Biochemist: The target is an AlpA family transcriptional regulator from Oxalobacteraceae: MNQPKKFLRLPAVIDIVGIQRTAIYERIKAGNFPKPISLGPRAVVWDSTEIASWQEDCIASARSPTPT

The starting nanobody, numbered sequentially, is: QVQLVESGGGLVQAGGSLRLACIASGRTSSIKVTAWFRQAPGKEREFVAAIDLIRGDTYYGESVKGRFTISRDNAKNTVYLQMNRLKPEDTAVYFCAASFLGFIPVADEGKYEFWGQGTQVTVSS

Computed backbone of the complex, before any changes:
């Protein structure tokens, strides 16, 4: 595995994950979505591998829910 | 399977400090999130703090923000809760909890698979 990471801006993240800006930031606050990386003032991006990891955890949680 | 053991609880005067430790054993490399919850007598269990063990991100309940600090020592499989400026309202049994899933709603106790037995913290006025 030697694929370089992609830095994704918010519009690309929304397109990939299918949830809007407000819901993304609510999830970040709750620990339920990867935090963005600051590359400088007003330059935030997401690591594509972290987005993929989030998707895998969502799939795993939906297919094997923990009894409460 | 994972076992969690809390330590560091005890009696302390208001304004004082304590440091709790949550020591994990078993399949510890699979733990992605560790959290502290607390429960006072007659009250619902309350989220205190959480740490994402992959990236180091931390999360705090509003009642403890600015006073408590969660941290980790990956070499010892231990997560710490430093509790400063303690108040009588912080009196509770403190539980360590862990999950193999990342990016969970960290304050949702139903998302944690593993729990310690709890340690008593008592803050006298």
């Amino acid at each position: 595995m030697n694929q370089p990471k992609k830095f994704l801006r918010l519009p690309a993240v929304i397109d990939i994950v299918g949830i809007q800006r407000t819901a993304i930031y609510e999830r970040i606050k709750a620990g339920n979505f990867p935090k963005p990386i600051s590359l400088g003032p007003r330059a935030v991006v997401w690591d594509s591998t972290e987005i993929a990891s989030w998707q895998e955890d969502c799939i795993a949680s939906a297919r094997s829910p923990t009894p409460t | 399977q994972v076992q969690l053991v809390e330590s560091g609880g005890g009696l302390v005067q208001a304004g004082g400090s304590l440091r709790l430790a949550c020591i994990a054993s078993g399949r510890t490399s699979s733990i992605k999130v560790t959290a502290w919850f607390r429960q006072a007598p007659g009250k619902e269990r309350e989220f205190v703090a959480a740490i994402d063990l992959i990236r180091g991100d931390t999360y705090y309940g509003e009642s403890v923000k600015g006073r408590f600090t969660i941290s980790r020592d990956n070499a010892k499989n231990t997560v710490y809760l430093q509790m400063n400026r303690l108040k009588p309202e912080d009196t509770a049994v403190y539980f360590c909890a862990a999950s193999f899933l990342g990016f969970i709603p960290v304050a949702d106790e139903g998302k944690y698979e593993f729990w310690g037995q709890g340690t008593q913290v008592t803050v006298s006025s």

Structural biologist: Every structure and binding outcome here is computed, and none is measured.

Biochemist: The first step is Thr58Tyr in CDR2, where threonine has no steady target contact. I'm curious whether the swap leaves the target more firmly bound.

Structural biologist: No, about as firmly, by prediction. Tyrosine finds no lasting partner either, so the starting design remains the incumbent.

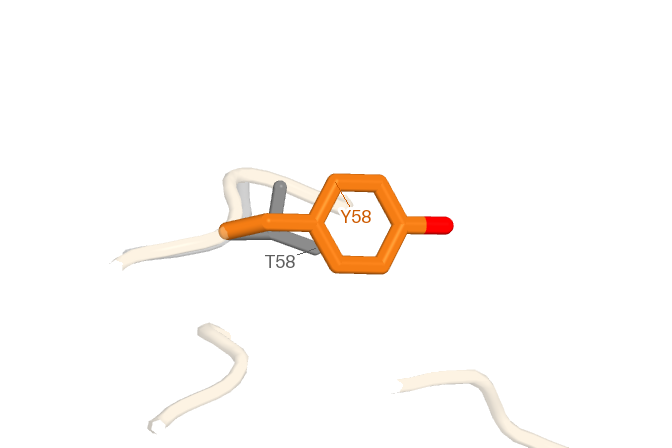
Thr58Tyr, with the old side chain gray and the new one orange; target residues, blue in these close-ups, are too distant to appear. The close-ups each come from a single predicted structure, whose polar contacts are dashed; the text goes by what most predictions agree on, which may be fewer bonds.

Biochemist: In CDR3, Pro105 rests on the target's Asn32. Does Pro105His improve binding?

Structural biologist: Yes, in the prediction, and it becomes the incumbent. Histidine lies against target Ala30. The binder's Lys32 loses its salt bridge to target Asp57, but Leu101 and the Phe103 backbone now reach that aspartate, and Ile104 gains a backbone hydrogen bond with target Gly31. Removing the rigid proline may let the loop settle better.

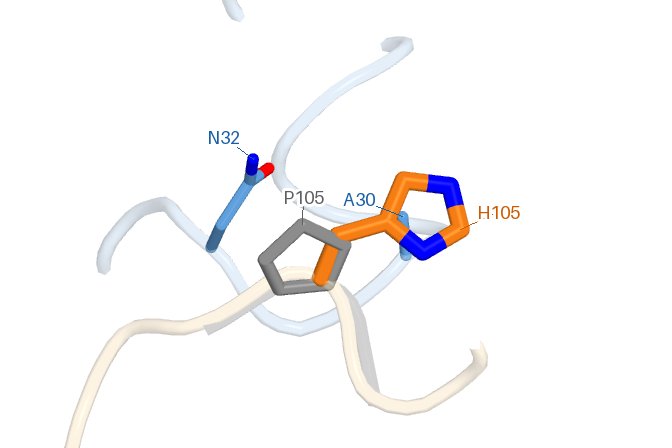
Pro105His with target Ala30 and Asn32.

Biochemist: Phe103, also in CDR3, packs against target Asn32, Phe33, Pro34, Ser53 and Trp54, and its backbone bonds to target Asp57. What would you expect from Phe103Leu?

Structural biologist: Likely weaker binding, so phenylalanine stays. Leucine packs only on target Phe33, with a backbone bond to Trp54. Binder Lys32 and Arg55 pick up polar contacts, but residues 104 to 106 lose contacts with target Ala30 and Asn32. Leucine probably underfills this largely hydrophobic site.

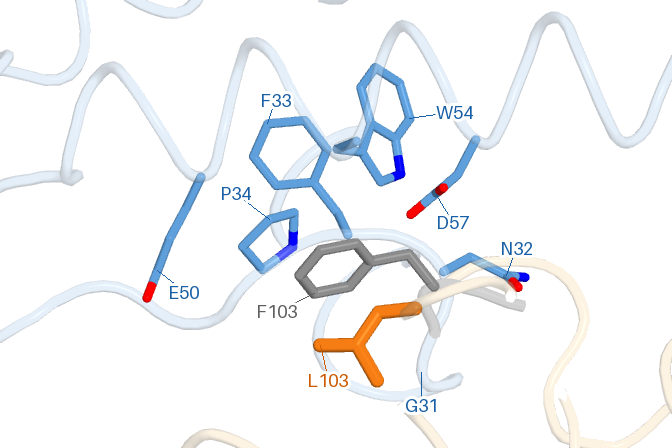
Phe103Leu with target residues including Phe33, Pro34 and Trp54.

Biochemist: The binder's own Asp57, in CDR2, packs and forms a salt bridge with target Lys35, while the Gly102 backbone in CDR3 bonds to the target's Asp57. Tell me if Asp57Tyr/Gly102Tyr compromises binding.

Structural biologist: Yes, severely, as modelled, and the pair is dropped. No reliable complex emerges. The added rings may crowd the interface, but neither swap can be singled out.

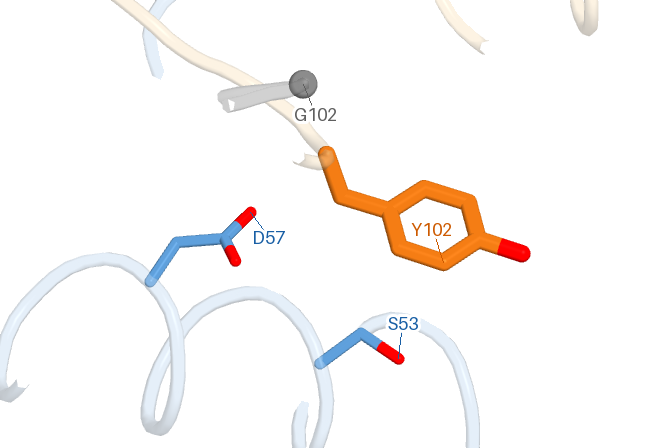
Gly102Tyr with target Ser53 and Asp57.

Biochemist: Lys111 in CDR3 hydrogen-bonds to target Ser61. Briefly: Lys111Asn and binding?

Structural biologist: It impairs predicted binding, so lysine stays. Asparagine holds no steady contact, perhaps being too short, and binder Leu101 slips off target Asp57.

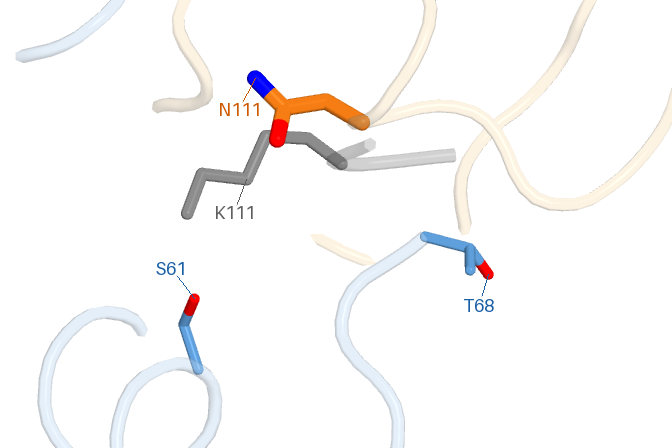
Lys111Asn with target Ser61 and Thr68.

Biochemist: Gly102 and Phe103 both bond to target Asp57 through their backbones, and the ring sits against target Phe33 and Trp54. Does Gly102Asp/Phe103Pro hold the target more firmly than the incumbent does?

Structural biologist: No, far less firmly, by prediction, and it is set aside. There is no credible docking. Aspartate brings negative charge near an acidic patch, while proline removes both the aromatic ring and the backbone NH. Either could be responsible.

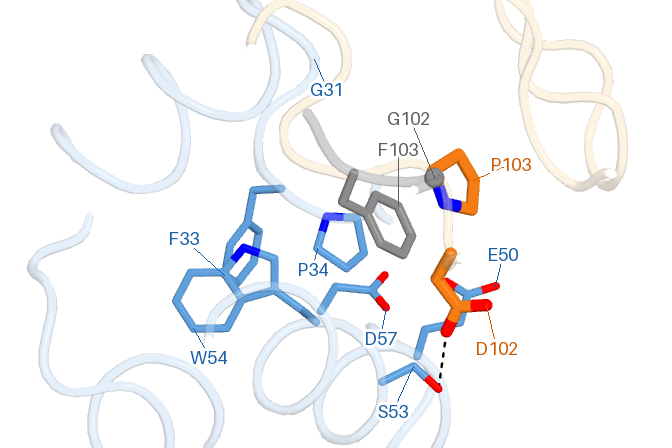
Gly102Asp/Phe103Pro with target residues including Phe33, Glu50, Trp54 and Asp57.

Biochemist: Arg55 in CDR2 forms a salt bridge with target Glu50. Does Arg55Ile improve binding?

Structural biologist: No, it makes predicted binding much worse, so arginine stays. The binder's placement becomes uncertain. Isoleucine cannot pair with the glutamate, which suggests that arginine's interaction there matters.

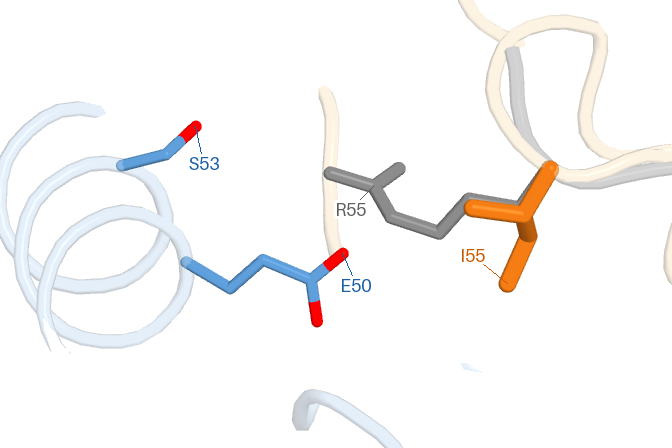
Arg55Ile, laid onto the earlier design's pose, with target Glu50 and Ser53.

Biochemist: His105 lies against target Ala30. What would you expect from His105Lys?

Structural biologist: Probably weaker binding, and histidine is kept. Lysine leans on target Asn32, as proline did. Binder Tyr59 gains contact with target Lys35, but Leu101 and the Phe103 backbone let go of target Asp57. So histidine itself seems to help seat the loop, beyond merely replacing proline.

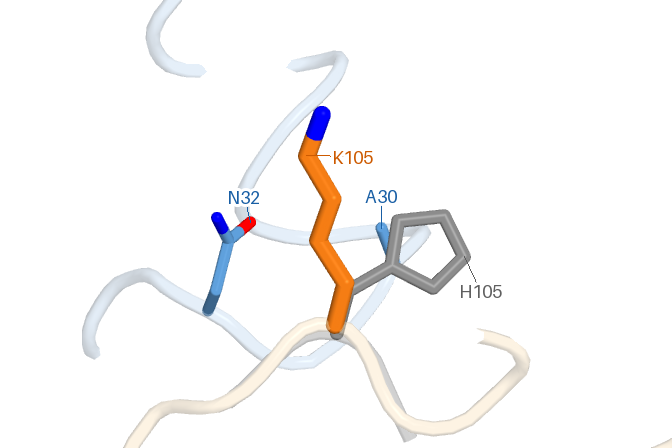
His105Lys with target Ala30 and Asn32.

Biochemist: Binder Asp57 is paired with target Lys35, and Gly110 in CDR3 just grazes target Thr68. Tell me if Asp57Asn/Gly110Leu compromises binding.

Structural biologist: It doesn't; predicted binding strengthens, and this is the new incumbent. Asparagine still packs on target Lys35, without the salt bridge, and leucine has no steady partner. The contacts don't explain the gain, and this step cannot apportion it.

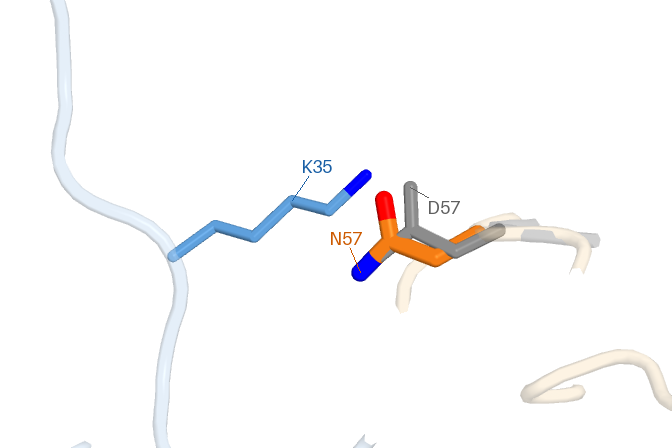
Asp57Asn with target Lys35.

Biochemist: That leaves binder Asn57 resting on target Lys35. Briefly: Asn57Trp and binding?

Structural biologist: It greatly impairs predicted binding, so asparagine stays. Tryptophan covers target Pro34 and Lys35, and binder Tyr59 also reaches that lysine. However, Leu101 leaves target Asp57 and Ser61, and Phe103 loses its backbone bond. The bulky ring seems to gain local contact by displacing CDR3.

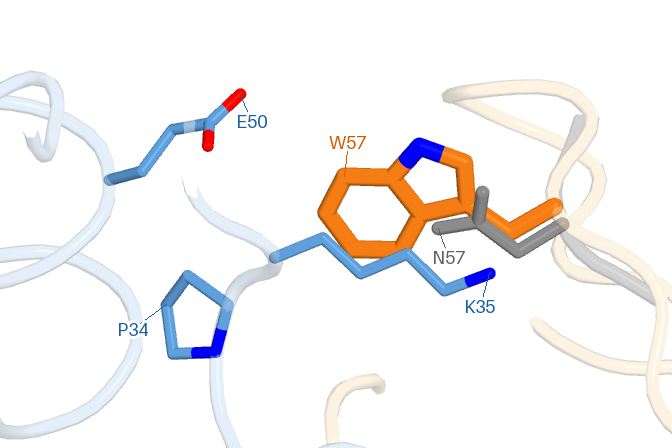
Asn57Trp with target Pro34, Lys35 and Glu50.

Biochemist: Val106 in CDR3 hydrogen-bonds to target Ala30, backbone to backbone. I'm curious whether Val106Trp gives a firmer hold.

Structural biologist: No, a far looser one is predicted, and valine is kept. No dependable binding mode appears. Tryptophan could in principle make the same bond, so its bulk may keep the backbones apart.

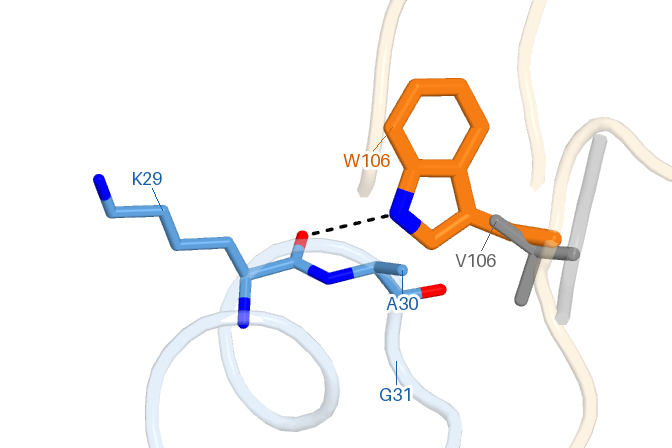
Val106Trp with target Lys29, Ala30 and Gly31.

Biochemist: Nearby, the Ile104 backbone pairs with that of target Gly31 and Asn32. Does Ile104His improve binding?

Structural biologist: No, modelled binding is much worse, so isoleucine stays. The complex cannot be placed with confidence. The backbone contacts don't explain that, though a branched, nonpolar side chain may help keep this stretch in shape.

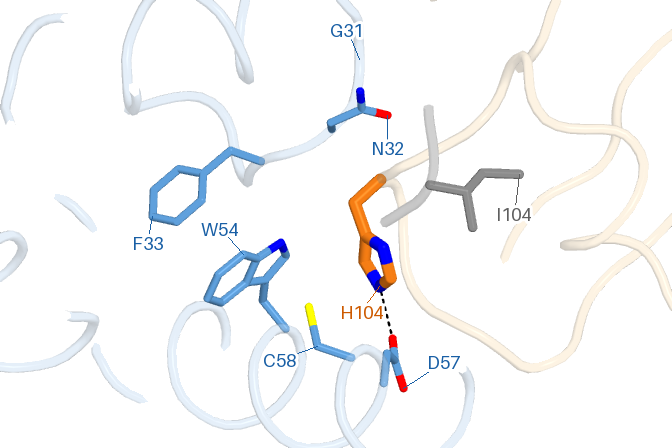
Ile104His with target residues including Gly31, Asn32 and Trp54.

Biochemist: Arg55 both packs against target Glu50 and forms a salt bridge with it. What would you expect from Arg55Lys?

Structural biologist: Expect much weaker binding, and arginine is retained. As with isoleucine, no convincing complex forms. Positive charge alone appears insufficient; arginine's reach and flat, hydrogen-bonding guanidinium group probably suit the carboxylate better.

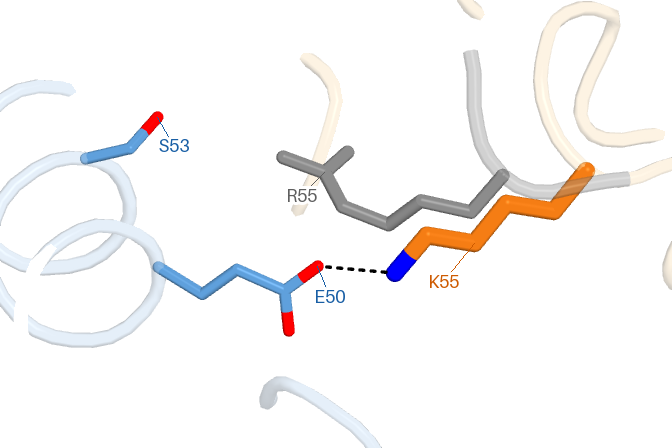
Arg55Lys with target Glu50 and Ser53.

Biochemist: Phe103 still sits among target Asn32, Phe33, Pro34, Ser53 and Trp54. Tell me if Phe103Ala compromises binding.

Structural biologist: Yes, badly, in the prediction, so the incumbent stands. The binder finds no well-defined position. Alanine presumably leaves the site emptier than leucine did, which supports the ring's role as an anchor.

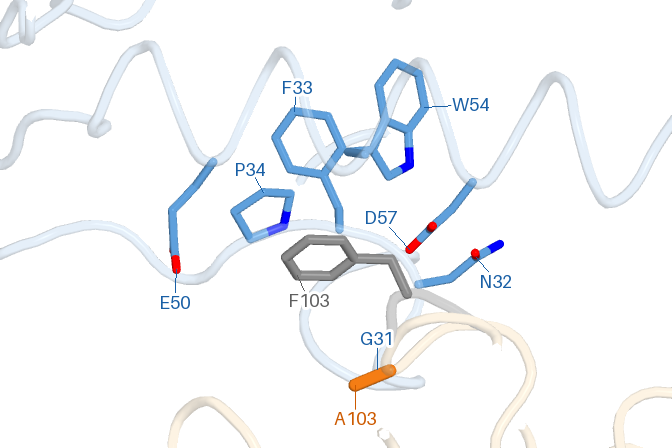
Phe103Ala, laid onto the earlier design's pose, with target residues including Phe33, Pro34 and Trp54.

Biochemist: Tyr59 in CDR2 lies on target Gly31, and Phe103 fills its site by target Phe33 and Trp54. Briefly: Tyr59Leu/Phe103Trp and binding?

Structural biologist: Predicted binding is heavily impaired, and neither swap is kept. No trustworthy arrangement emerges. Leucine may cover the glycine poorly, or tryptophan may be too large; the pair can't tell us which.

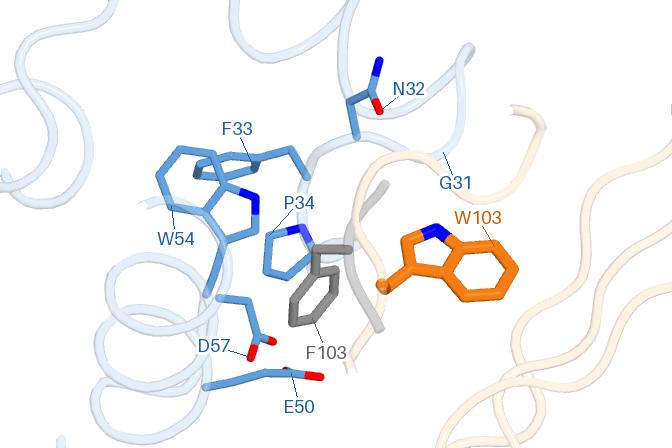
Phe103Trp with target residues including Phe33, Pro34 and Trp54.

Biochemist: Gly102 offers only its backbone bond to target Asp57. I'm curious whether Gly102Arg holds the target more firmly than the incumbent does.

Structural biologist: Yes, more firmly, as modelled, and it becomes the incumbent. Arginine keeps that bond and adds a salt bridge to target Glu50, already the partner of binder Arg55. A long, flexible, positive side chain seems to suit this acidic helix face, so the position need not be small.

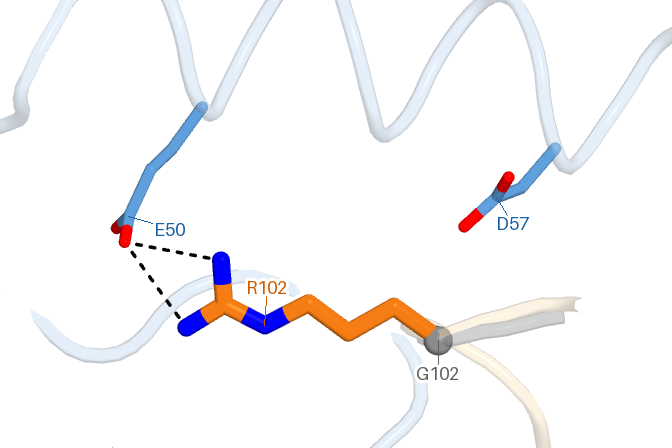
Gly102Arg with target Glu50 and Asp57.

Biochemist: Tyr59 now spans target Lys29, Ala30 and Gly31, and Leu101 in CDR3 packs on target Asp57. Does Tyr59Asn/Leu101Val improve binding?

Structural biologist: No, predicted binding is far worse, and both are dropped. Asparagine trades the ring's packing for a hydrogen bond to the target's Lys29 backbone, while valine still touches target Asp57. Binder Arg55 gains contacts with target Lys35 and Pro36, but Arg102 and Phe103 lose their backbone bonds, and Phe103 leaves target Ser53. Either smaller side chain might let the binder shift.

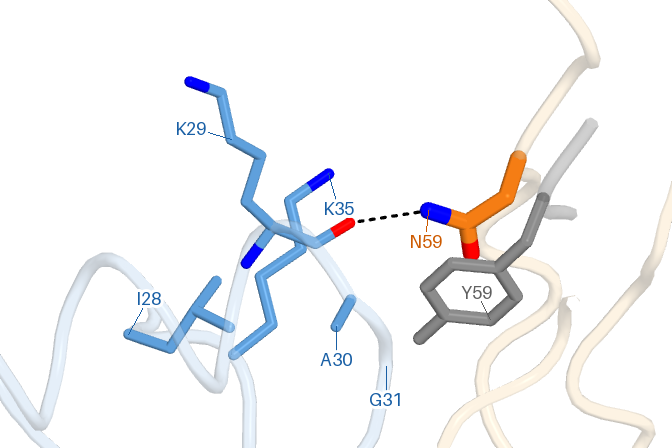
Tyr59Asn with target residues including Lys29, Ala30 and Gly31.

Biochemist: Leu110 only brushes target Thr66. What would you expect from Leu110Gly?

Structural biologist: Expect roughly unchanged binding, so the incumbent keeps its leucine. Glycine makes no steady contact. This suggests that Asp57Asn supplied the earlier paired gain, although the reversal comes with Arg102 now present.

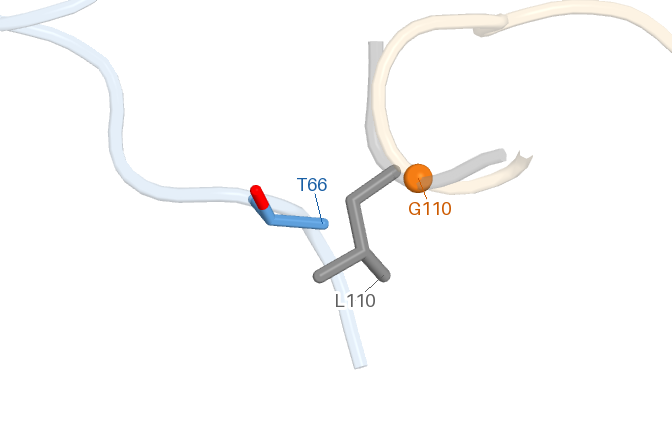
Leu110Gly with target Thr66.

Biochemist: Phe103 packs around target Phe33 and Trp54, and Val106 has its backbone bond to target Ala30. Tell me if Phe103Trp/Val106Ile compromises binding.

Structural biologist: Yes, greatly, by prediction, and the pair is not kept. Tryptophan retains most of the ring's contacts, adds packing on target Glu50 and Asp57, and hydrogen-bonds to Ser53. Isoleucine keeps its backbone bond and touches target Gly31. These contacts don't explain the loss. Both pairs containing Phe103Trp fare poorly, but that swap is never tried alone.

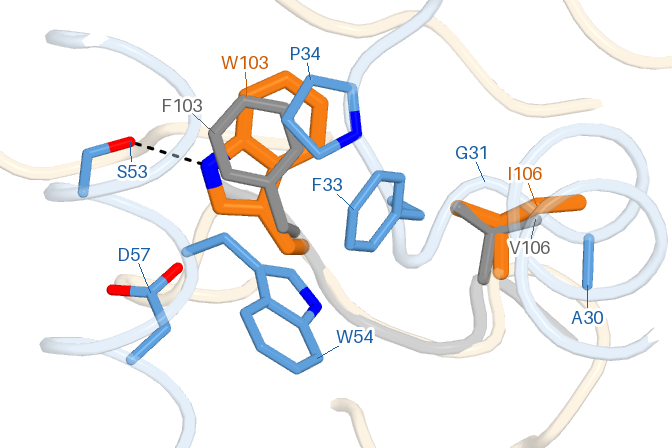
Phe103Trp/Val106Ile with target residues including Ala30, Gly31, Phe33 and Trp54.

Biochemist: Which design comes out best overall?

Structural biologist: The one carrying Asp57Asn/Gly102Arg/Pro105His/Gly110Leu. It is predicted to bind far better than the start, though its modelled interface is only moderately confident.

Its sequence is: QVQLVESGGGLVQAGGSLRLACIASGRTSSIKVTAWFRQAPGKEREFVAAIDLIRGNTYYGESVKGRFTISRDNAKNTVYLQMNRLKPEDTAVYFCAASFLRFIHVADELKYEFWGQGTQVTVSS

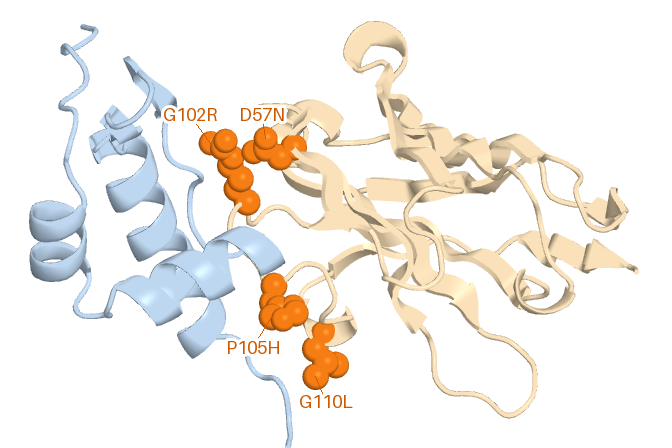
The whole final complex, with the target pale blue, the binder pale orange and the side chains that differ from the start as orange spheres.

Biochemist: So what does this target want from a binder?

Structural biologist: The predictions favor phenylalanine at binder position 103, packed against target Phe33, Pro34 and Trp54, with arginines at 55 and 102 pairing with target Glu50. They also favor a CDR3 backbone that bonds to target Asp57, Asn32 and Ala30, apparently supported by Ile104, His105 and a compact Val106. At the edges, they prefer a small, neutral Asn57 against target Lys35, and lysine over asparagine at 111. Tyr59 and Leu101 contribute packing but are changed only in pairs, so their needs are less certain. Positions 58 and 110 look tolerant.

The predictions argue against shrinking Phe103, replacing Arg55 even with lysine, or putting tryptophan at binder positions 57 or 106. Extra local contacts seem a poor trade when they cost CDR3 its backbone hydrogen bonds to the target.